Scientist: The target is SecB, a protein export chaperone from Bacteroidota, and the binder is a nanobody.

Target: MSNPSTSNIQFESFSVRESHIKFNEPGKYKINIQFTPKGYIFINLNQFHLKLDVNIKDAEDKFEIKLSTISVFTYPEEASVDEYKQSLFILNAPAIVFPYIRAYISSLTALSGMPTLTLPTLNMANLGEELKANLSEVLD

Starting nanobody: QVQLQESGGGLVQPGGSLRLSCAASGTIAGIYAVGWYRQAPGKERELVASILVADRNKYAESVEGRFTISRDNVKNTLYLQMNSLKPEDTAMYYCRDYYDSSWGQGTQVTVSS

Here is the predicted structure of the unmutated complex.
Amino acid sequence: MSNPSTSNIQFESFSVRESHIKFNEPGKYKINIQFTPKGYIFINLNQFHLKLDVNIKDAEDKFEIKLSTISVFTYPEEASVDEYKQSLFILNAPAIVFPYIRAYISSLTALSGMPTLTLPTLNMANLGEELKANLSEVLD
Amino acid sequence: QVQLQESGGGLVQPGGSLRLSCAASGTIAGIYAVGWYRQAPGKERELVASILVADRNKYAESVEGRFTISRDNVKNTLYLQMNSLKPEDTAMYYCRDYYDSSWGQGTQVTVSS
């Protein structure tokens, strides 16, 4: 039995399933960042999958990064899925994943011959609300 | 967004084999979390086998050891290899993409002597 004070998720893996970078010329661009979060709760496996897609582009289509990422978490059998949908799945899981995405983009830009692009601190509450609206339960 | 089309069903004798295919279109990133389901007449649709991102294949007890699920992300195709088929395996077989909540139209498998 897990510790009674814990509402735990365990981070199992992070993967970038698709990565695109395109730019006309090396340099700094004024960028907009769009995250598209979706979550999938596999009830019979006690797994939560966070699909967090990132699109970064300038206003003139001269620079673009597109990532498709999947992160896998496990959670205790005794966990209340309804409670986790209000907290750990939508706030803690994205907070755990974001540093990996930041590091990936910084490395991707640096290794592409670009000035290193380091993502700013995100407002996790706004991302969490969007994720909450895009949770799905898989009952197999 | 994702379109799924099953094929490879047919009539086969007990003990025979079939390989089902599920071709996916409408996504470049491929199929990440997928499964095969089946539905016999008058019964509910049941999970047969699944692949999730964590590389853990799952099988229904009734097919364990006889069926093998696999995936080719280059071709965007999911497979179900069915060996040692039994009459109780007769059903319409469907593939499913869990991330898009998509189903295919199904392919019929009939096992009879």

Where do they meet?

Colleague: On target strands and neighbouring loops, where Tyr40, Phe42, Leu45, Ile70, Val72 and Val138 offer hydrophobic surface alongside the charged Arg17, Lys51 and Asp140. Numbering runs sequentially along each chain, without an antibody scheme. All structures and binding changes here are computed, and none is confirmed by experiment.

Scientist: Can the nanobody mutation Arg56→Lys be regarded as beneficial?

Colleague: No, it is predicted to be inconsequential. Neither positively charged side chain makes a lasting target contact from this CDR2 position. The starting design remains the running best.

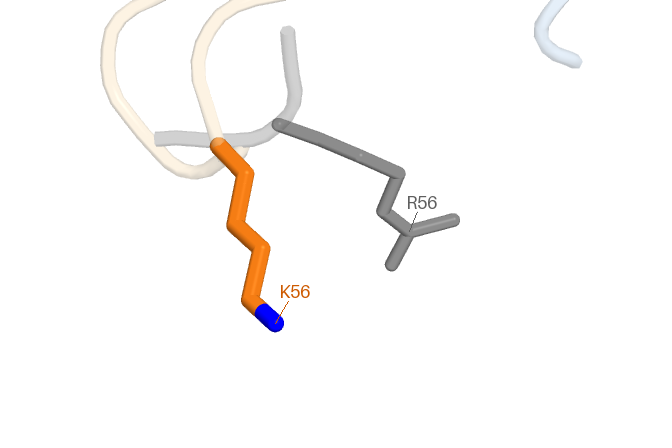
Arg56→Lys, with the old side chain gray and the new one orange; target residues, blue in close-ups, are too distant to appear here. Only one of the repeated predictions is pictured each time, with dashes for its possible hydrogen bonds; the text counts only contacts that most of the models share.

Scientist: Does Arg96→Tyr + Tyr99→His reduce affinity?

Colleague: Yes, predicted affinity decreases. In CDR3, Arg96 forms a salt bridge with target Asp140, while Tyr99 lies against target Tyr40 and Ile70 and hydrogen-bonds to His49. The mutant cannot be placed reliably, so the lost charge and smaller ring are both suspects.

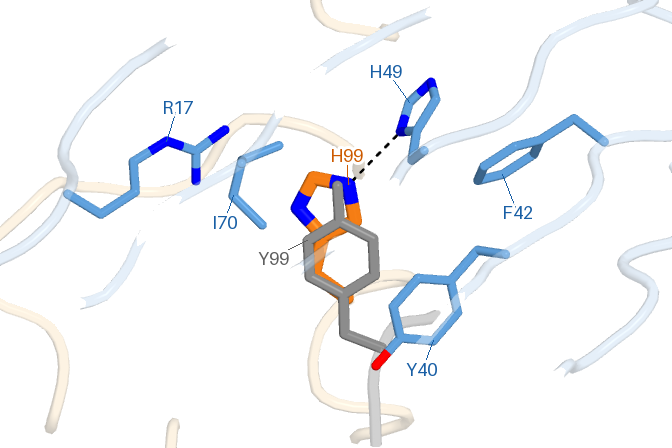
Tyr99→His beside target Tyr40, His49 and Ile70.

Scientist: Would Tyr32→Leu make the binder better?

Colleague: Probably not; it looks worse in the predictions. Tyr32 in CDR1 rests against target Arg17, and leucine may be a poorer partner for arginine's flat charged group, though the mutant's binding geometry is uncertain.

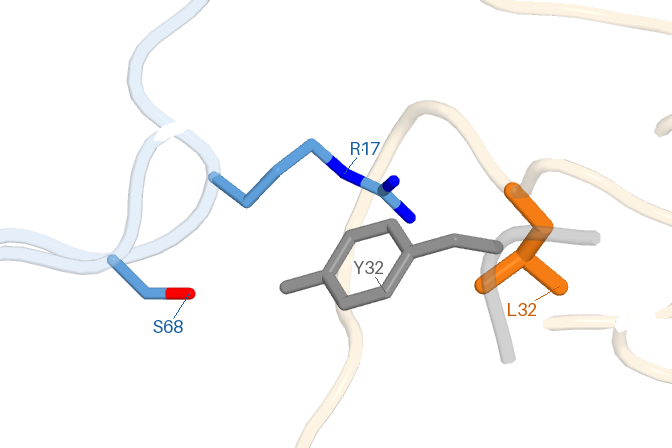
Tyr32→Leu near target Arg17 and Ser68.

Scientist: How would you categorise Ala29→Asp + Tyr32→Leu + Val53→Leu + Arg56→Lys?

Colleague: Affinity-enhancing, by prediction, and it becomes the running best. In CDR1, Ala29 only grazes target Glu18, whereas Asp29 forms a salt bridge with target Lys51. Leu32 keeps the contact with target Arg17, Leu53 in CDR2 keeps that with target Val72, and Lys56 brushes target Gln47. Binder Tyr37 loses its packing against target Asp140, and binder Arg96 its salt bridge. The new charge pair plausibly helps, but its effect is not isolated. Notice that Tyr32→Leu, unfavorable alone, is carried forward in this company.

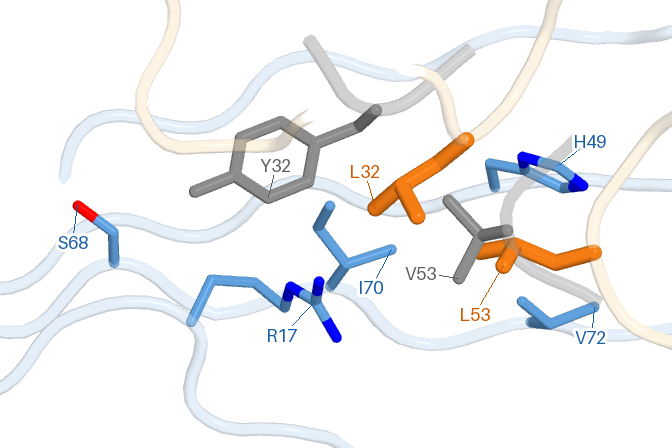
Val53→Leu and Tyr32→Leu with target Arg17, His49 and Val72.

Scientist: Is it correct that the Ile28→Val mutant outperforms the running best?

Colleague: No, predicted performance is on par, so Ile28 stays. This CDR1 residue skims target Glu18 and Ser68, and the shorter valine settles against Glu18 without apparent benefit.

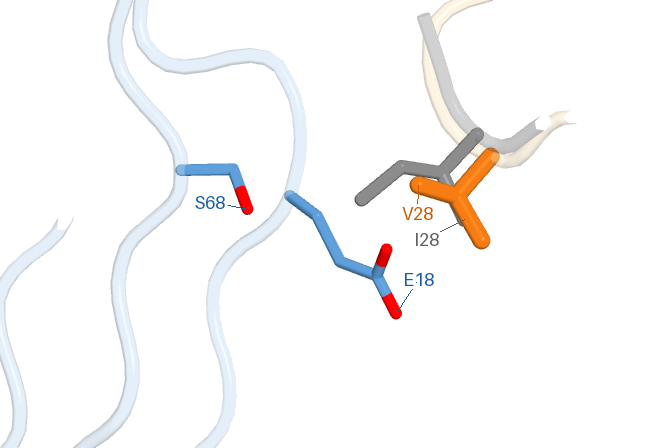
Ile28→Val beside target Glu18 and Ser68.

Scientist: Would one anticipate weaker binding from Leu53→Lys + Lys56→His + Tyr98→His + Tyr99→Phe?

Colleague: Yes, far weaker binding is predicted, with no dependable bound arrangement. Lys53 puts a charge where leucine meets target Val72, His98 shrinks the CDR3 ring covering target Phe42 and Val138, and Phe99 lacks the hydroxyl for bonding to target His49. Any of these could hurt; Lys56 has little contact to lose.

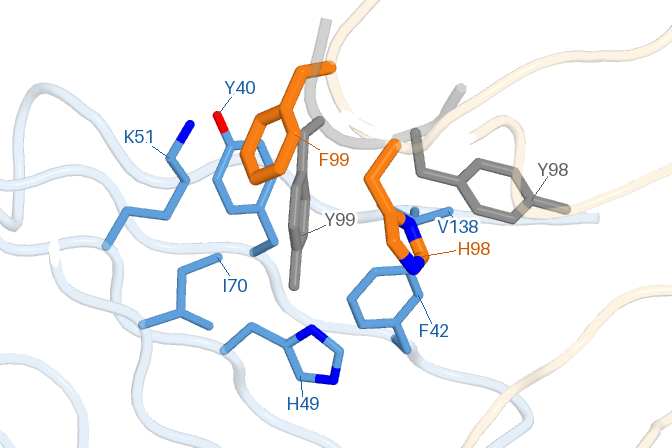
Tyr99→Phe and Tyr98→His, overlaid on the earlier design's pose, with target Tyr40, Phe42, His49 and Val138.

Scientist: Is Ser50→Gly + Leu53→Asn + Tyr98→Trp + Tyr99→Phe beneficial?

Colleague: No, it is predicted to be highly detrimental. With the mutant's placement unresolved, only the old contacts offer clues. Ser50 in CDR2 hardly reaches target Leu45, so likelier causes are polar asparagine beside target Val72, bulky tryptophan beside target Phe42, or the missing Tyr99 hydroxyl.

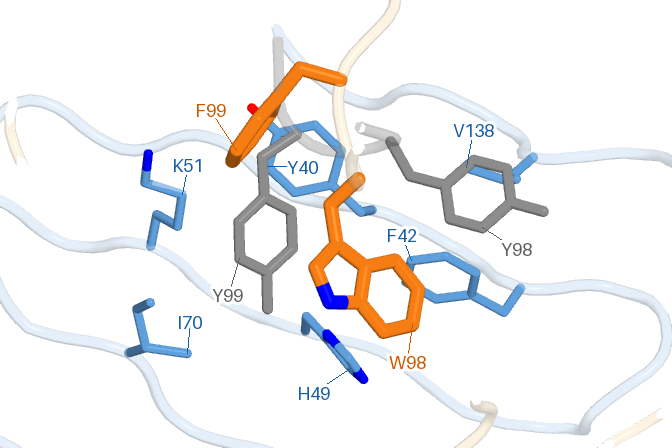
Tyr99→Phe and Tyr98→Trp, overlaid on the earlier design's pose, with target Tyr40, Phe42, His49 and Val138.

Scientist: Does Asn57→Lys reduce affinity?

Colleague: No, predicted affinity increases greatly, making this the running best. Asn57 in CDR2 has no stable target contact, and lysine merely grazes target Leu45. The larger change is in CDR1, where target Arg17 leaves Leu32, lies against Ile28 and forms a salt bridge with Asp29. The benefit may therefore be indirect; the lysine's own contact does not explain it.

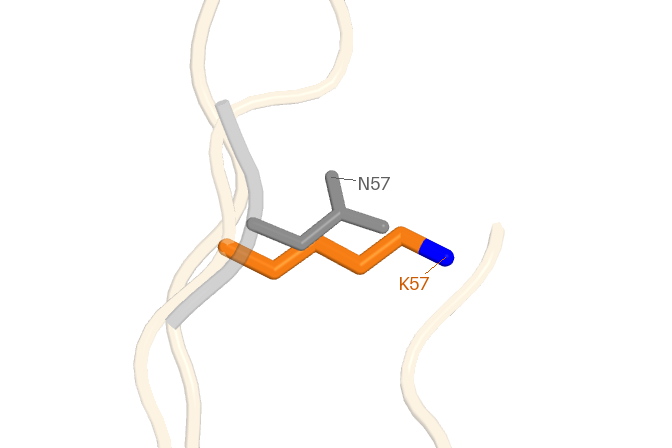
Asn57→Lys, with no target residue near enough to be drawn.

Scientist: Would Leu52→Arg + Leu53→Lys improve the binder?

Colleague: Probably not; it looks far worse, with no trustworthy modelled complex. In CDR2, Leu52 nestles against target Phe42, Leu45 and Gln47. Leu53 covers target His49 and Val72, and its backbone hydrogen-bonds to Gln47. Burying two positive charges on this largely hydrophobic patch is probably costly.

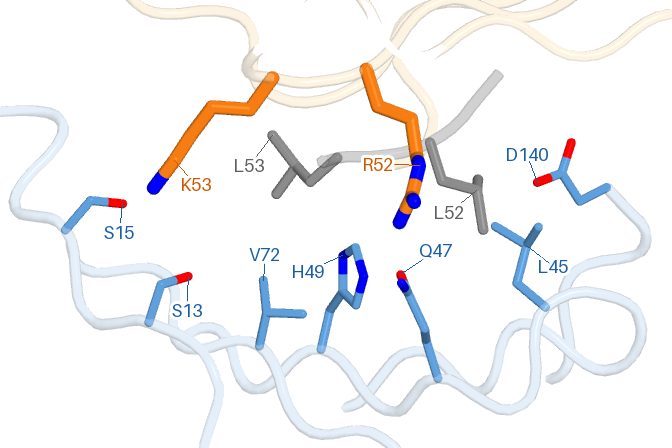
Leu52→Arg and Leu53→Lys with target Leu45, Gln47, His49 and Val72.

Scientist: Is Ile28→Lys + Leu52→His affinity-enhancing, reducing or neutral?

Colleague: Strongly affinity-reducing, as computed. Lys28 trades contact with target Arg17 for a salt bridge to target Asp53 and a hydrogen bond to target Ser68. His52 keeps target Phe42 and Leu45 but loses Gln47. Binder Asp29 also loses its bridge to Arg17, and Leu53 its backbone bond. The new contacts apparently fail to repay those losses.

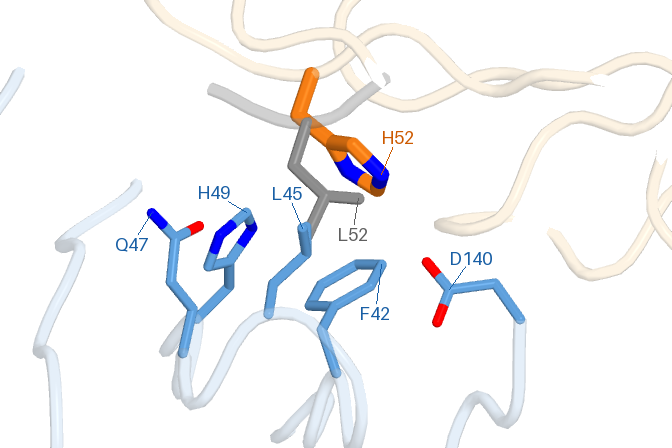
Leu52→His among target Phe42, Leu45 and Gln47.

Scientist: Is it fair to say that Ala54→Gly outperforms the running best?

Colleague: No, it is predicted to underperform by a wide margin. Ala54 only brushes target Gln47, and glycine makes no persistent contact. Yet the binder loses Leu53's backbone bond to Gln47, Ala33's contact with target Phe42 and Asp29's bridge to target Arg17, despite some new packing by Leu32 and Leu52. Glycine's flexibility may unsettle the CDR2 shape that supports the interface.

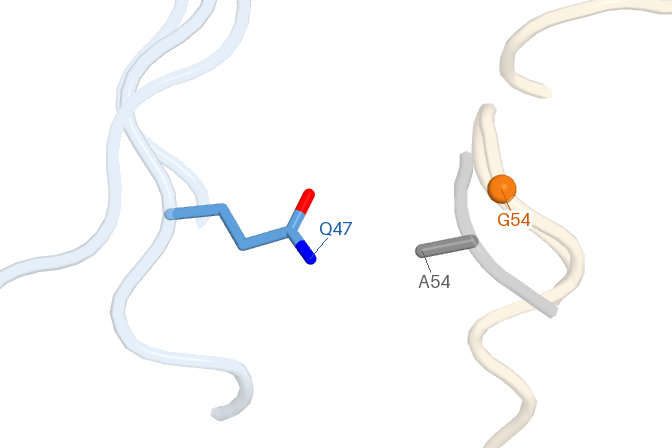
Ala54→Gly next to target Gln47.

Scientist: Would one expect Ile28→Leu + Lys56→Arg + Tyr98→Phe + Tyr99→Gly to bind less well?

Colleague: Yes, much weaker binding is expected, and no convincing complex emerges. Glycine removes the whole Tyr99 side chain from target Tyr40, His49 and Lys51. That seems the likeliest cause, although the three conservative mutations may contribute.

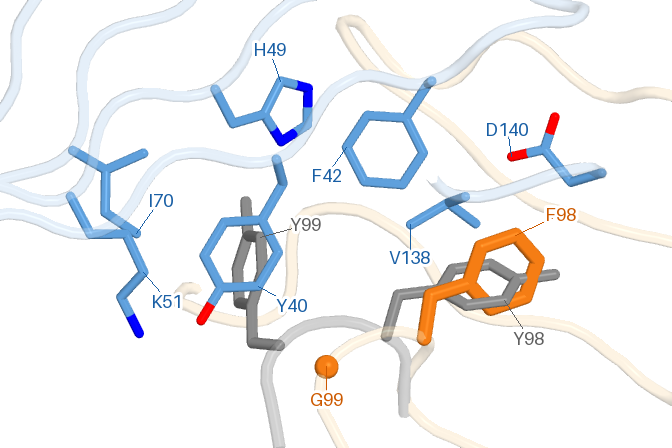
Tyr99→Gly and Tyr98→Phe, overlaid on the earlier design's pose, with target Tyr40, Phe42, His49 and Lys51.

Scientist: Can Ile28→Leu + Asp29→Ser + Leu52→Val + Tyr98→Phe be considered beneficial?

Colleague: No, the predicted effect is severely detrimental. Leu28 and Ser29 lose steady contact with the target, including the salt bridges to Arg17 and Lys51. The shorter Val52 keeps target Gln47 but misses Phe42 and Leu45. Phe98 keeps target Phe42 but loses Val138 and Asp140. Several modest chemical changes seem to add up.

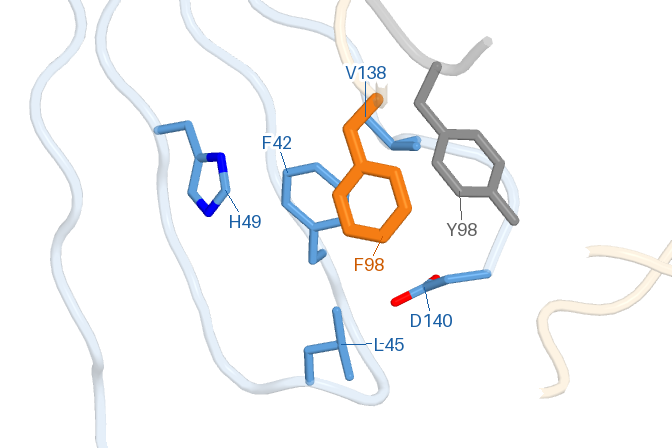
Tyr98→Phe with target Phe42, Val138 and Asp140.

Scientist: Does Lys58→Arg + Ser101→Asn lower affinity?

Colleague: No, modelled affinity rises, and this becomes the running best. Arg58 in CDR2 retains lysine's contacts with target Asn44 and Leu45 and adds a hydrogen bond to the backbone of target Asp140, which loses contact with binder Leu47. Position 101 in CDR3 has no regular target partner either way. Arginine's broader hydrogen-bonding head is a plausible explanation, though the mutations arrive together.

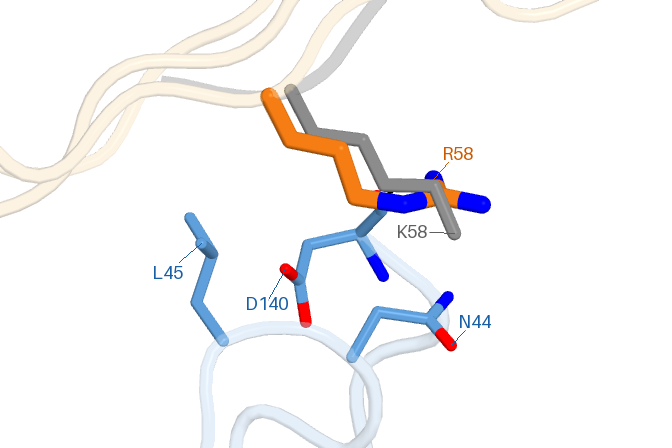
Lys58→Arg with target Asn44, Leu45 and Asp140.

Scientist: Would Ile28→Val + Arg58→Lys make the binder better?

Colleague: Probably not; the prediction is far worse. Lys58 gives up the bond to target Asp140. Ile28 by now both rests against target Arg17 and bonds to it through its backbone, whereas Val28 only skims it. Valine is neutral in the earlier background but may matter here, where there is more to lose.

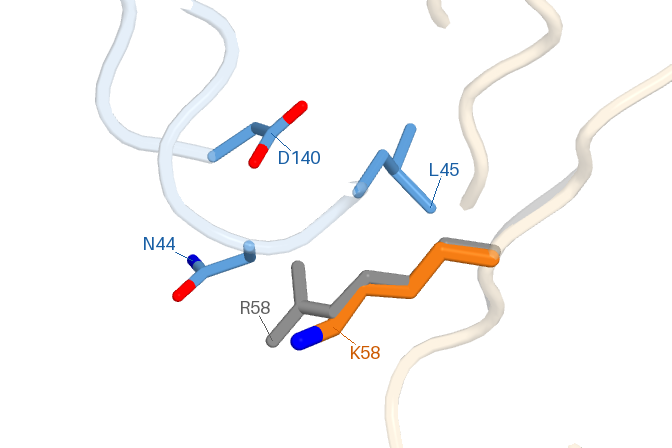
Arg58→Lys with target Asn44, Leu45 and Asp140.

Scientist: How would you classify Ile28→Tyr + Ala33→Tyr + Arg58→Gln + Tyr99→Leu?

Colleague: As sharply reducing predicted affinity, with the mutant's position left uncertain. Tyrosines may crowd the CDR1 contacts with target Arg17 and Phe42, Gln58 may fall short of target Asp140, and Leu99 lacks the ring and hydroxyl that meet target His49. Their effects cannot be separated.

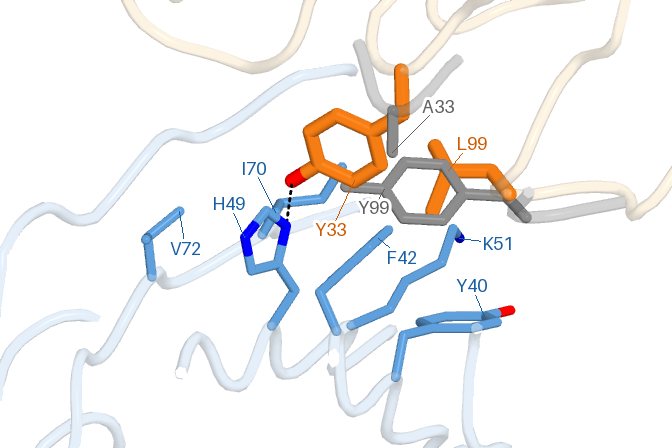
Tyr99→Leu and Ala33→Tyr with target Tyr40, Phe42, His49 and Ile70.

Scientist: Which design is best overall?

Colleague: The one carrying Ala29→Asp + Tyr32→Leu + Val53→Leu + Arg56→Lys + Asn57→Lys + Lys58→Arg + Ser101→Asn. It is predicted to bind far better than the start, with a confidently modelled interface.

Final nanobody: QVQLQESGGGLVQPGGSLRLSCAASGTIDGILAVGWYRQAPGKERELVASILLADKKRYAESVEGRFTISRDNVKNTLYLQMNSLKPEDTAMYYCRDYYDNSWGQGTQVTVSS

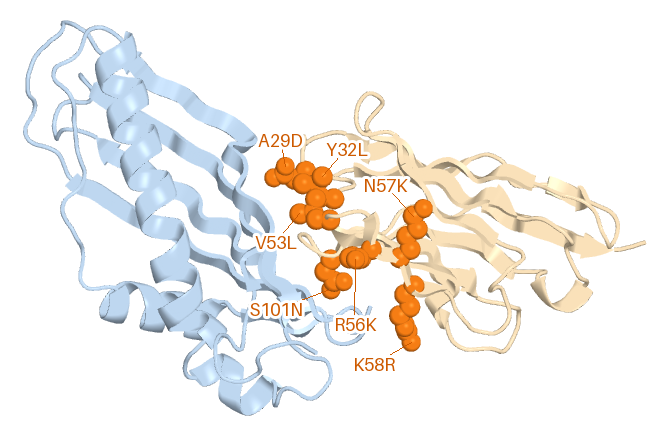
The whole final complex, with the target pale blue, the binder pale orange and side chains that differ from the start as orange spheres.

Scientist: So what does this target want from a binder?

Colleague: The predictions favor a hydrophobic core of contacts secured by polar ones. Binder Leu52 and Leu53 cover target Phe42, Leu45 and Val72, with the small Ala33 alongside. Tyr98 spans target Phe42, Val138 and Asp140, while Tyr99 offers a ring to target Tyr40 and Ile70 and a hydroxyl to His49.

Around these, the favored design has Ile28 against target Arg17, an acidic Asp29 pairing with target Arg17 and Lys51, and Arg58 reaching the backbone of target Asp140. Most of these preferences rest on combined mutants. Single mutations do support alanine over glycine at binder position 54 and lysine over asparagine at 57, despite their slight contacts.

The predictions argue against charged or polar replacements for the two leucines, altering the two CDR3 tyrosines, glycine at 54, and gaining a new salt bridge at the expense of established contacts.